# Antibody side chains at the surface of a DUF4406 protein

The target is a DUF4406 domain-containing protein from Agathobaculum.

Target sequence (residues written without a prefix): MKWIYICSPLRGDYEANTAAAIRYCREVAMQGDFPVAPHIYCPRFLDDTKLEERKRGMAIGAELLELCSEVHVYGDYISEGMQAEIRQAEALGIAVRYVRGGRA

Starting antibody Fv (heavy chain H:, light chain L:, each numbered sequentially): VH: QVQLQQSGTELMRPGASVKISCKAFGYTFTEYIINWMKQRPGQGLDWIGYIFAEDGESTNNRKFKGKATLTVDRSSSTAYMELSSLTSEDSAVYYCARQNLDNGAMDYWGQGTLVTVSA VL: DIVLTQSPTYLAVSLGQRATISCRASESALFNDKLNFHWYQQKPGQPPKLLIYRASTLQSGIPARFSGSGSRTDFTLTINPVETDDVATYYCQQYLRFRYTFGSGTKLEIK

The predicted pose of the binder on its target:
Amino acid sequence: MKWIYICSPLRGDYEANTAAAIRYCREVAMQGDFPVAPHIYCPRFLDDTKLEERKRGMAIGAELLELCSEVHVYGDYISEGMQAEIRQAEALGIAVRYVRGGRA
Amino acid sequence: QVQLQQSGTELMRPGASVKISCKAFGYTFTEYIINWMKQRPGQGLDWIGYIFAEDGESTNNRKFKGKATLTVDRSSSTAYMELSSLTSEDSAVYYCARQNLDNGAMDYWGQGTLVTVSA
Amino acid sequence: DIVLTQSPTYLAVSLGQRATISCRASESALFNDKLNFHWYQQKPGQPPKLLIYRASTLQSGIPARFSGSGSRTDFTLTINPVETDDVATYYCQQYLRFRYTFGSGTKLEIK
């Protein structure tokens, strides 16, 4: 069972992006792998509008990313936050896979 | 003294774009988010989105997807909102507001920018 | 989507009497044991002004005749006694997980 970090948009259209990320998690899980998506659960207990809590959420995501075998990138637009995750994965030698057209 | 100064009234034609500024004074701009609101005459407040000044990442209300683009210029402590493909439905007063770090309320508001879209 | 339902839409109150404005949220405003729910006053031609934050805490510089109460989804703004300076429109506002919502407003007038 591989741990797969789900790199996908969150901000912008939060409801639609969260629903999409849940679908990506389901796809990974149904393939027998472990989806890791802190961006869809951290906002339930961390307030991203406060700098300290925003940094704490990013630190949680970074720690979890280090434990993953691969990073899967979804969506046509790559936000600054997503770019930072991709750079971290590359620096750690973690495989980055771009998944085009994640099914809506 | 915390203050937000918005740019002045805009008279626009349909189909054009307009960029509204919100210059911040009296606090550390990069520590806070700036919210943007729309208010049509005699109507309530619609939240458009917010932008975090530190990294320029924005969160938009789904209702304004494709209509409003939020940016910041950290060197001038200024937030911007660009409205595209203007129609008469975009005629409104637009406000920027700072969110308080401790309580989350919008404690300081700009004076508002009137945008009027006419044929 | 969060919906904030304010009642009444219009409220006429005699000078010196109590005004009560209600706001009901479609989702709980509670996050980490704090209420992300606030009240604003807006007079014609002016931006909104923060009155009460986190449901019940009076903003600095706001007269003590304003008070707020409520829990989770049901909130009340009380003005007692009502003065002429209180003629305005009042908005409730909630934040929850990247979603900001304002109530439709309550216009207060003096009878």
């Amino acid at each position: 069972m591989k741990w797969i970090y789900i790199c996908s948009p969150l901000r912008g259209d939060y409801e639609a992006n969260t629903a999409a990320a849940i679908r990506y998690c389901r796809e990974v899980a149904m393939q027998g792998d472990f989806p890791v998506a802190p961006h869809i659960y951290c906002p339930r207990f961390l307030d991203d509008t406060k700098l300290e809590e925003r940094k704490r959420g990013m630190a949680i995501g970074a720690e979890l990313l280090e434990l993953c075998s691969e990073v899967h990138v979804y969506g046509d637009y790559i936000s600054e936050g997503m770019q930072a995750e991709i750079r971290q994965a590359e620096a750690l030698g973690i495989a980055v896979r771009y998944v085009r057209g994640g099914r809506a | 003294q915390v203050q937000l100064q918005q740019s002045g009234t805009e008279l626009m034609r349909p189909g054009a774009s307009v960029k509204i500024s919100c210059k911040a004074f009296g606090y550390t701009f990069t520590e806070y988010i700036i919210n943007w609101m729309k208010q049509r005459p005699g109507q309530g407040l619609d939240w458009i989105g917010y932008i975090f000044a530190e990294d320029g990442e924005s969160t938009n209300n789904r209702k304004f997807k494709g209509k409003a683009t939020l940016t910041v210029d950290r060197s001038s402590s200024t937030a911007y909102m660009e409205l595209s493909s203007l129609t008469s439905e975009d005629s409104a007063v637009y406000y920027c507001a700072r969110q308080n770090l401790d309580n989350g309320a919008m404690d300081y508001w700009g004076q508002g920018t009137l945008v009027t879209v006419s044929a | 989507d969060i919906v904030l339902t304010q009642s009444p839409t219009y409220l006429a109150v005699s000078l010196g009497q109590r005004a009560t404005i209600s706001c009901r949220a479609s989702e709980s405003a509670l996050f980490n044991d704090k209420l992300n729910f606030h009240w604003y006053q807006q007079k014609p031609g002016q931006p909104p002004k923060l009155l009460i934050y986190r449901a019940s805490t009076l903003q600095s510089g706001i007269p003590a005749r304003f008070s707020g109460s409520g829990s989770r989804t049901d909130f009340t703004l009380t003005i007692n006694p009502v003065e002429t300076d209180d003629v305005a429109t009042y908005y409730c506002q909630q934040y929850l997980r990247f979603r900001y919502t304002f109530g439709s407003g309550t216009k207060l007038e003096i009878k």

All structures and changes in binding described here are computed predictions, not measurements.

## The light-chain loops and CDR-H1

Q: Trial 1 makes the change L:R97K in CDR-L3. What happens?

A: Predicted binding is reduced. L:R97 rests against the target's Y14, near the like charge of R44. Lysine keeps the charge but lacks arginine's flat guanidinium group, which suits aromatic neighbours. The variant has no reliable pose, so its contacts cannot be read. The starting design remains the reference, the best design so far.

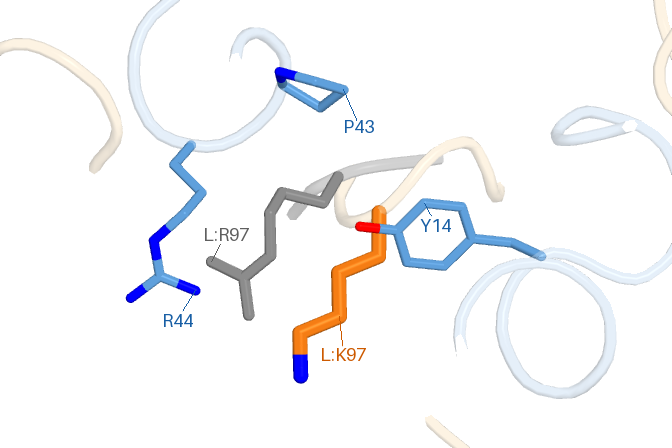
L:R97K beside Y14, P43 and R44, with the old side chain gray, the new one orange and target residues blue. Dashes in these pictures mark polar contacts in a single prediction; a bond that most other predictions lack is treated as absent in the text.

Q: Trial 2 combines H:I33L in CDR-H1 with L:F31I in CDR-L1. How does the pair fare?

A: Computed binding goes down sharply. In the reference, H:I33 touches T49 and the ring of L:F31 lies across R44, F45, L46 and D47. Both replacements are hydrophobic, but differently shaped. With the new pose uncertain, neither can be singled out, and both are dropped.

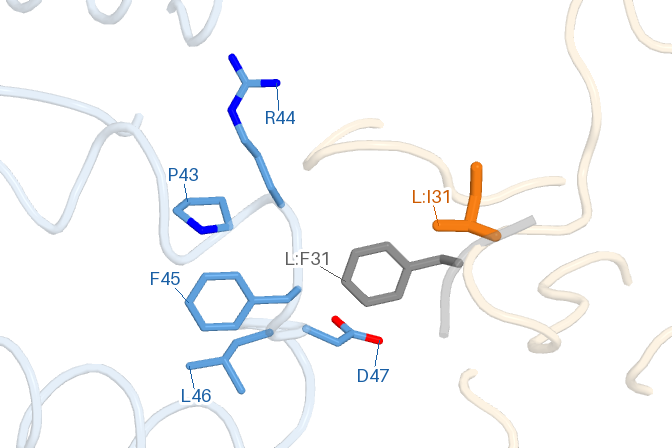
L:F31I with the target stretch from P43 to D47.

## CDR-H2 and CDR-L3

Q: What does H:F52H, in CDR-H2, do in trial 3?

A: Predicted binding is greatly improved. Phenylalanine sits against T49, L51 and R54. Histidine gives up L51, keeps the other contacts and hydrogen-bonds to the backbone of D48. Nearby, H:Y50 gains a hydrogen bond to D48, H:T59 gains one to R11, and H:E57 settles against R54. A smaller, polar ring seems to suit this loop, offering both packing and hydrogen bonding. This design becomes the reference.

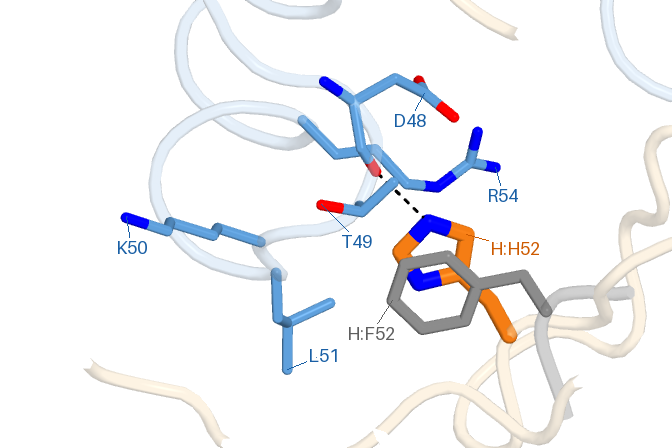
H:F52H with D48, T49, K50, L51 and R54.

Q: Trial 4 tries L:R99Q in CDR-L3. What follows?

A: Predicted binding is essentially unchanged. Arginine forms a salt bridge with E15, whereas neutral glutamine only grazes Y14 and E15. Elsewhere L:Y100 reaches T49, L:F31 loses touch with P43, and L:E27 approaches the like charge of E15. The salt bridge appears dispensable here, perhaps because water competes for both charges. The reference keeps arginine.

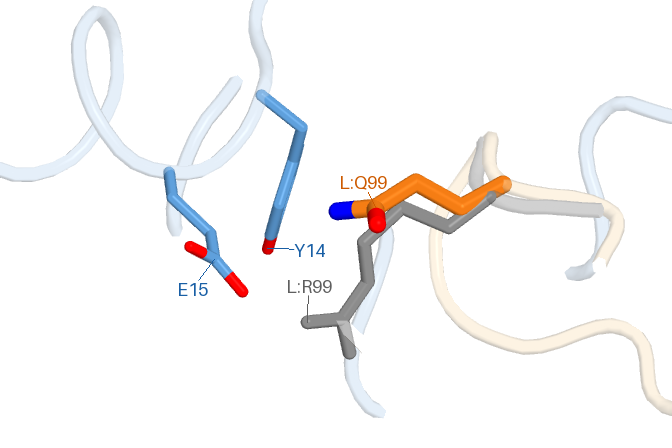
L:R99Q next to Y14 and E15.

Q: In trial 5, H:E57D in CDR-H2 comes with L:F37L in CDR-L1. What is the result?

A: Computed binding goes up. Aspartate, though shorter, keeps glutamate's salt bridges to R11 and R54. It stops packing against R11 and lies near the acidic D48 and E80. Neither side chain at L:37 contacts the target steadily, while L:R99 now meets Y14 and L:Y100 meets T49. These contacts do not clearly explain the gain, and neither change is tested alone. Both enter the reference.

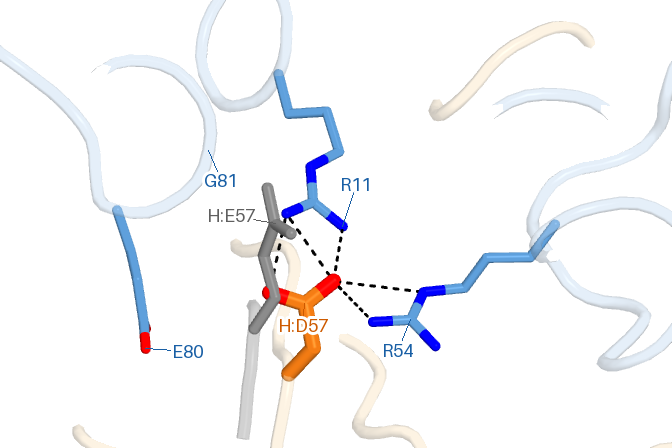
H:E57D among R11, R54, E80 and G81.

## Around the target's R44

Q: Trial 6 adds a hydroxyl in CDR-L1 through L:F31Y. How does binding respond?

A: Computed binding goes down. Tyrosine hydrogen-bonds to the backbone of P43, F45 and L46, but packs only against R44 and F45, where phenylalanine also covers L46 and D47. The new bonds may not repay the lost packing and the cost of taking a hydroxyl out of water. Phenylalanine stays.

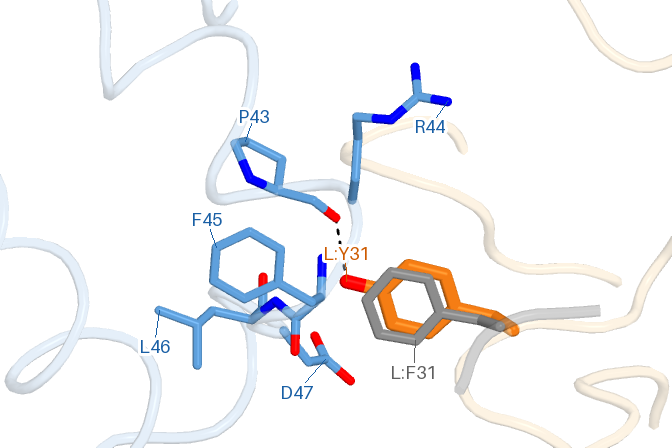
L:F31Y alongside P43, R44, F45, L46 and D47.

Q: What happens when trial 7 applies L:R97K to the current reference?

A: Predicted binding is reduced. Here arginine hydrogen-bonds to Y14 and leans on both Y14 and P43. Lysine still touches Y14 and remains near the positive R44, but loses the hydrogen bond and P43. Arginine's shape and bonding reach probably contribute something beyond charge, and it is retained.

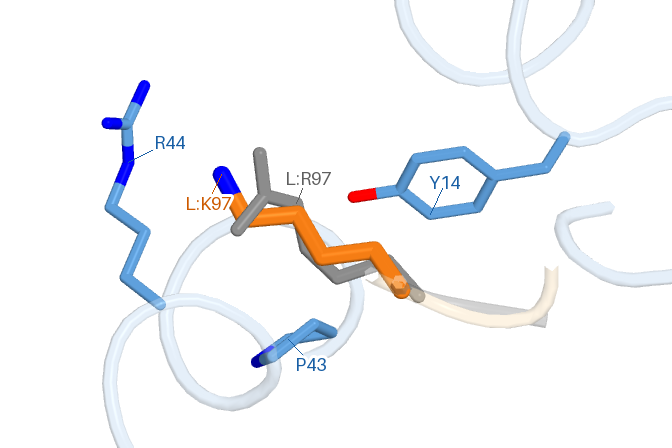
L:R97K with Y14, P43 and R44.

## Around the target's D48 and Y14

Q: Trial 8 pairs H:Y50F in CDR-H2 with H:D102G in CDR-H3. What comes of it?

A: Computed binding goes down steeply. Phenylalanine keeps tyrosine's contact with T49 but has no hydroxyl to bond with D48. H:D57 also stops packing against R54, although H:H52 gains a hydrogen bond there. Position H:102 only brushes K50 either way. The missing hydroxyl is a plausible cause, but glycine could also loosen CDR-H3. Neither change is kept.

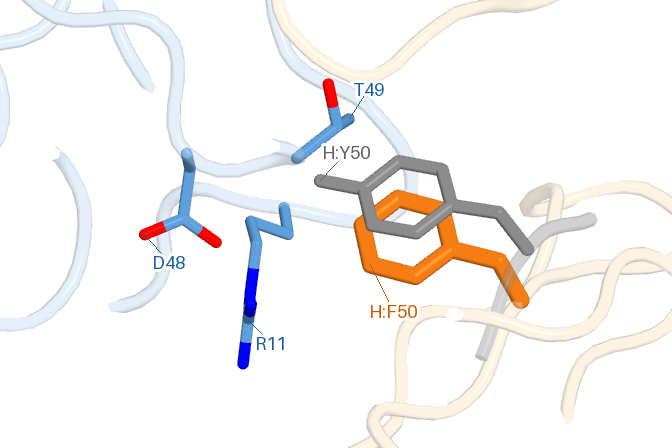
H:Y50F near R11, D48 and T49.

Q: How do L:F98L and L:R99S, neighbours in CDR-L3, fare in trial 9?

A: Predicted binding is much reduced. L:F98 nestles among L10, R11, Y14, P43 and D48, and the smaller leucine misses R11 and P43. Serine loses arginine's contacts with Y14 and E15, and L:R97 loses its hydrogen bond to Y14. Since trial 4 tolerates losing the E15 salt bridge, suspicion falls on the missing ring, though serine may contribute. The reference stands.

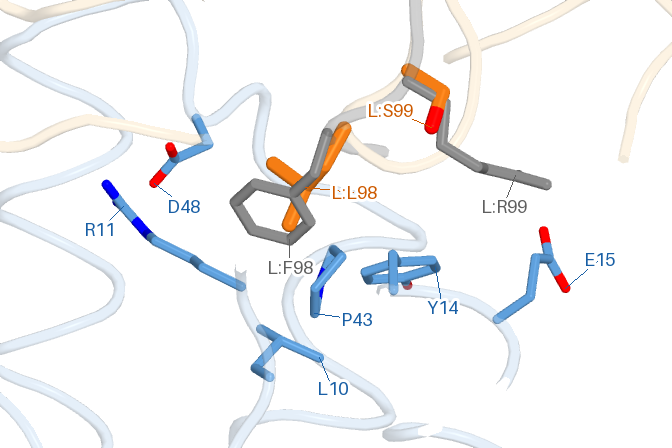
L:F98L and L:R99S with L10, R11, Y14, E15, P43 and D48.

Q: Trial 10 makes L:F98M and L:Y100F, both in CDR-L3. What is the effect?

A: There is a large fall in computed binding. Methionine reaches L10 and D48 but not R11, Y14 or P43. Position L:100 touches T49 with or without its hydroxyl, and L:Y95 gains a hydrogen bond to D47. A flexible chain probably fills the L:98 site less well than a flat ring, though the changes are not separated. Both are discarded.

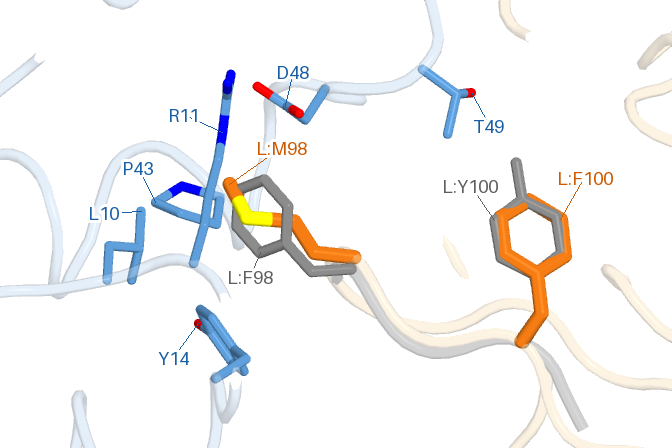
L:F98M and L:Y100F with L10, R11, Y14, P43, D48 and T49.

Q: What about trial 11, with H:Y50A in CDR-H2 and H:L101E in CDR-H3?

A: Predicted binding is strongly reduced. Alanine loses tyrosine's hold on D48 and T49, and H:H52 loses its bond to the D48 backbone. H:E54 switches its salt bridge from K55 to R54. At H:101, leucine skims K50, and glutamate only skims K50 and L51 despite a charge that could pair with lysine. H:Y50 may support the surrounding network, but its share of the loss is uncertain. The reference is unchanged.

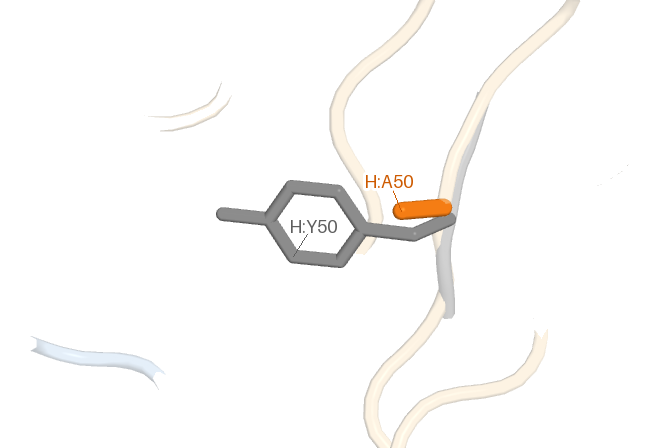
H:Y50A, with the old binder laid onto the new pose and no target residue close enough to draw.

Q: Trial 12 brings together H:S58E in CDR-H2 and L:F98H in CDR-L3. How does it turn out?

A: Computed binding goes down a long way. Position H:58 trades a faint contact with R11 for a backbone-to-backbone hydrogen bond with G12. Histidine at L:98 keeps Y14 and D48 but loses L10, R11 and P43, and H:Y50 no longer bonds to D48. The ring swap favored at H:52 may be too small and polar for this site, although the added glutamate could also matter. Neither is carried forward.

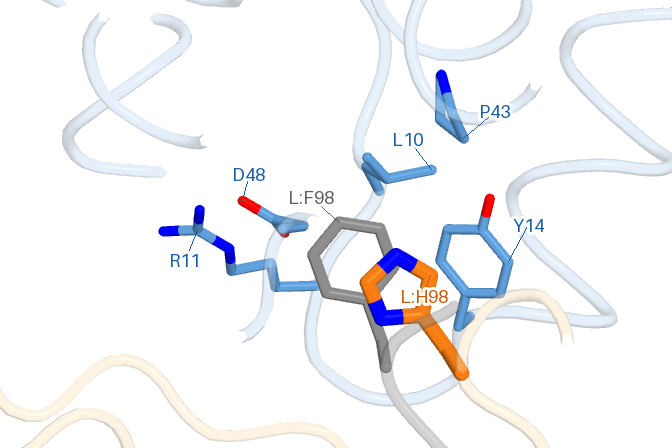
L:F98H among L10, R11, Y14, P43 and D48.

Q: And H:E54N in CDR-H2 together with L:F98Y, in trial 13?

A: Predicted binding is reduced. Asparagine stays against L51 but cannot keep glutamate's salt bridge to K55. Tyrosine preserves phenylalanine's packing except at P43 and hydrogen-bonds to D48, while H:Y50 loses its own bond to D48. The new hydroxyl may merely replace an existing partner. Either change could explain the decline, and both are set aside.

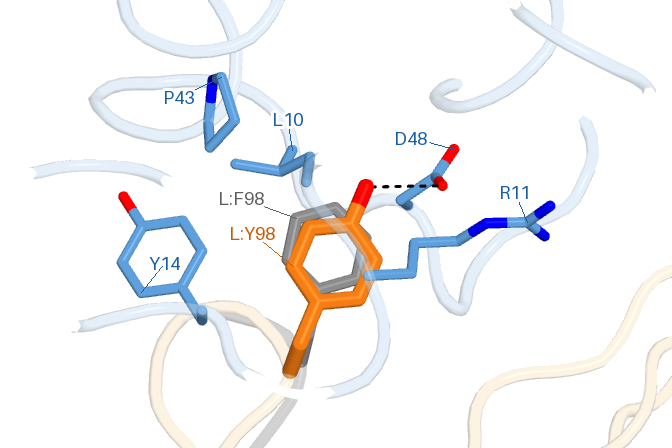
L:F98Y with L10, R11, Y14, P43 and D48.

## Around the target's T49

Q: Trial 14 makes H:I33T in CDR-H1. What does it do?

A: Computed binding goes down. Isoleucine packs against T49, whereas threonine hydrogen-bonds to its backbone, and H:Q99 gains some packing there. As with L:F31Y, a polar bond appears not to compensate for a lost nonpolar fit. Isoleucine stays.

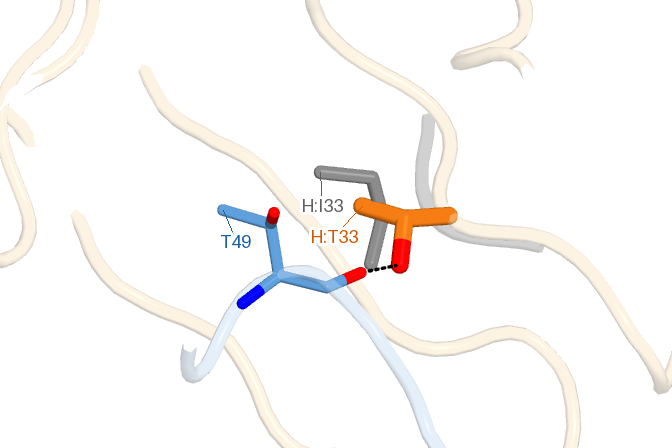
H:I33T beside T49.

Q: What results when trial 15 combines H:Q99I in CDR-H3 with L:R97K?

A: Predicted binding is about the same. Isoleucine exchanges glutamine's hydrogen bond to T49 for packing against T49 and K50. Lysine again lacks the hydrogen bond to Y14, but this time keeps P43. Because L:R97K alone lowers computed binding in this reference, H:Q99I seems to offset it, though isoleucine is not tested by itself. The reference is retained.

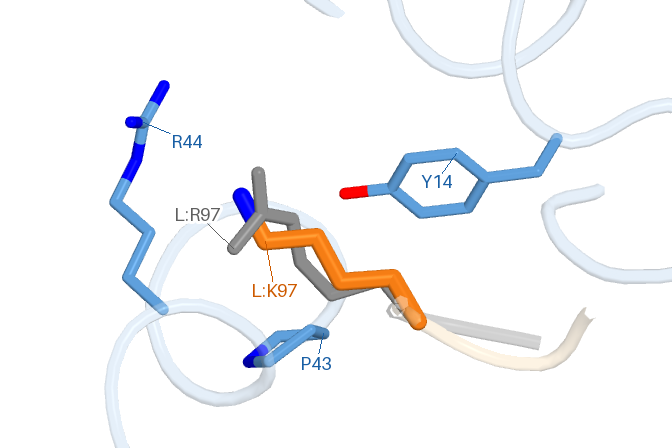
L:R97K near Y14, P43 and R44.

Q: Trial 16 places H:Y50K and H:D55N in CDR-H2. How does the design respond?

A: Predicted binding is greatly reduced. In the reference, H:Y50 engages D48 and T49, and H:D55 forms a salt bridge with R54. Lysine could in principle pair with D48 but has no ring, and asparagine removes the charge facing R54. No dependable pose emerges, so the cause remains open. Both changes are dropped.

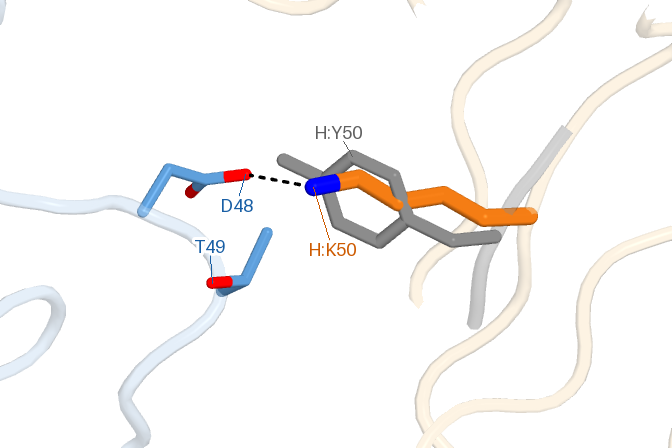
H:Y50K with D48 and T49.

## The whole interface

The best design overall comes from trial 5 and carries H:F52H, H:E57D and L:F37L. Its interface is confidently modelled, and its predicted binding is greatly improved over the start.

Final sequence: VH: QVQLQQSGTELMRPGASVKISCKAFGYTFTEYIINWMKQRPGQGLDWIGYIHAEDGDSTNNRKFKGKATLTVDRSSSTAYMELSSLTSEDSAVYYCARQNLDNGAMDYWGQGTLVTVSA VL: DIVLTQSPTYLAVSLGQRATISCRASESALFNDKLNLHWYQQKPGQPPKLLIYRASTLQSGIPARFSGSGSRTDFTLTINPVETDDVATYYCQQYLRFRYTFGSGTKLEIK

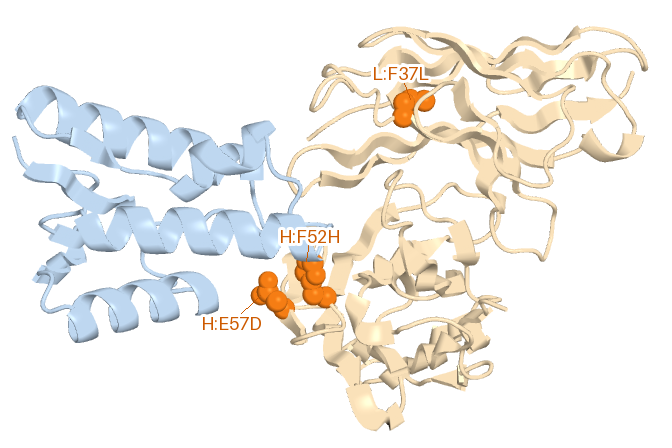
The final complex, with the target pale blue, the binder pale orange and side chains that differ from the start as orange spheres.

Q: What does this target want from a binder?

A: At the D48–T49 loop, the predictions favor rings that also hydrogen-bond. Histidine at H:52 is the clearest gain, and tyrosine at H:50 is its likely partner. Nonpolar isoleucine at H:33 completes the packing against T49.

They favor plain phenylalanine at L:31, across R44 to D47, and at L:98, among L10, R11, Y14 and P43. Every replacement tried at L:98 or H:50 accompanies lower computed binding, though always alongside another change.

The best model meets the basic R11, R54 and K55 with acidic side chains at H:54, H:55 and H:57. Beside Y14, arginine at L:97 is favored over lysine, while the salt bridge from L:99 to E15 appears optional.

The predictions argue against removing the rings at H:50, L:31 and L:98, and against trading close packing for a hydroxyl's hydrogen bonds, as in L:F31Y and H:I33T.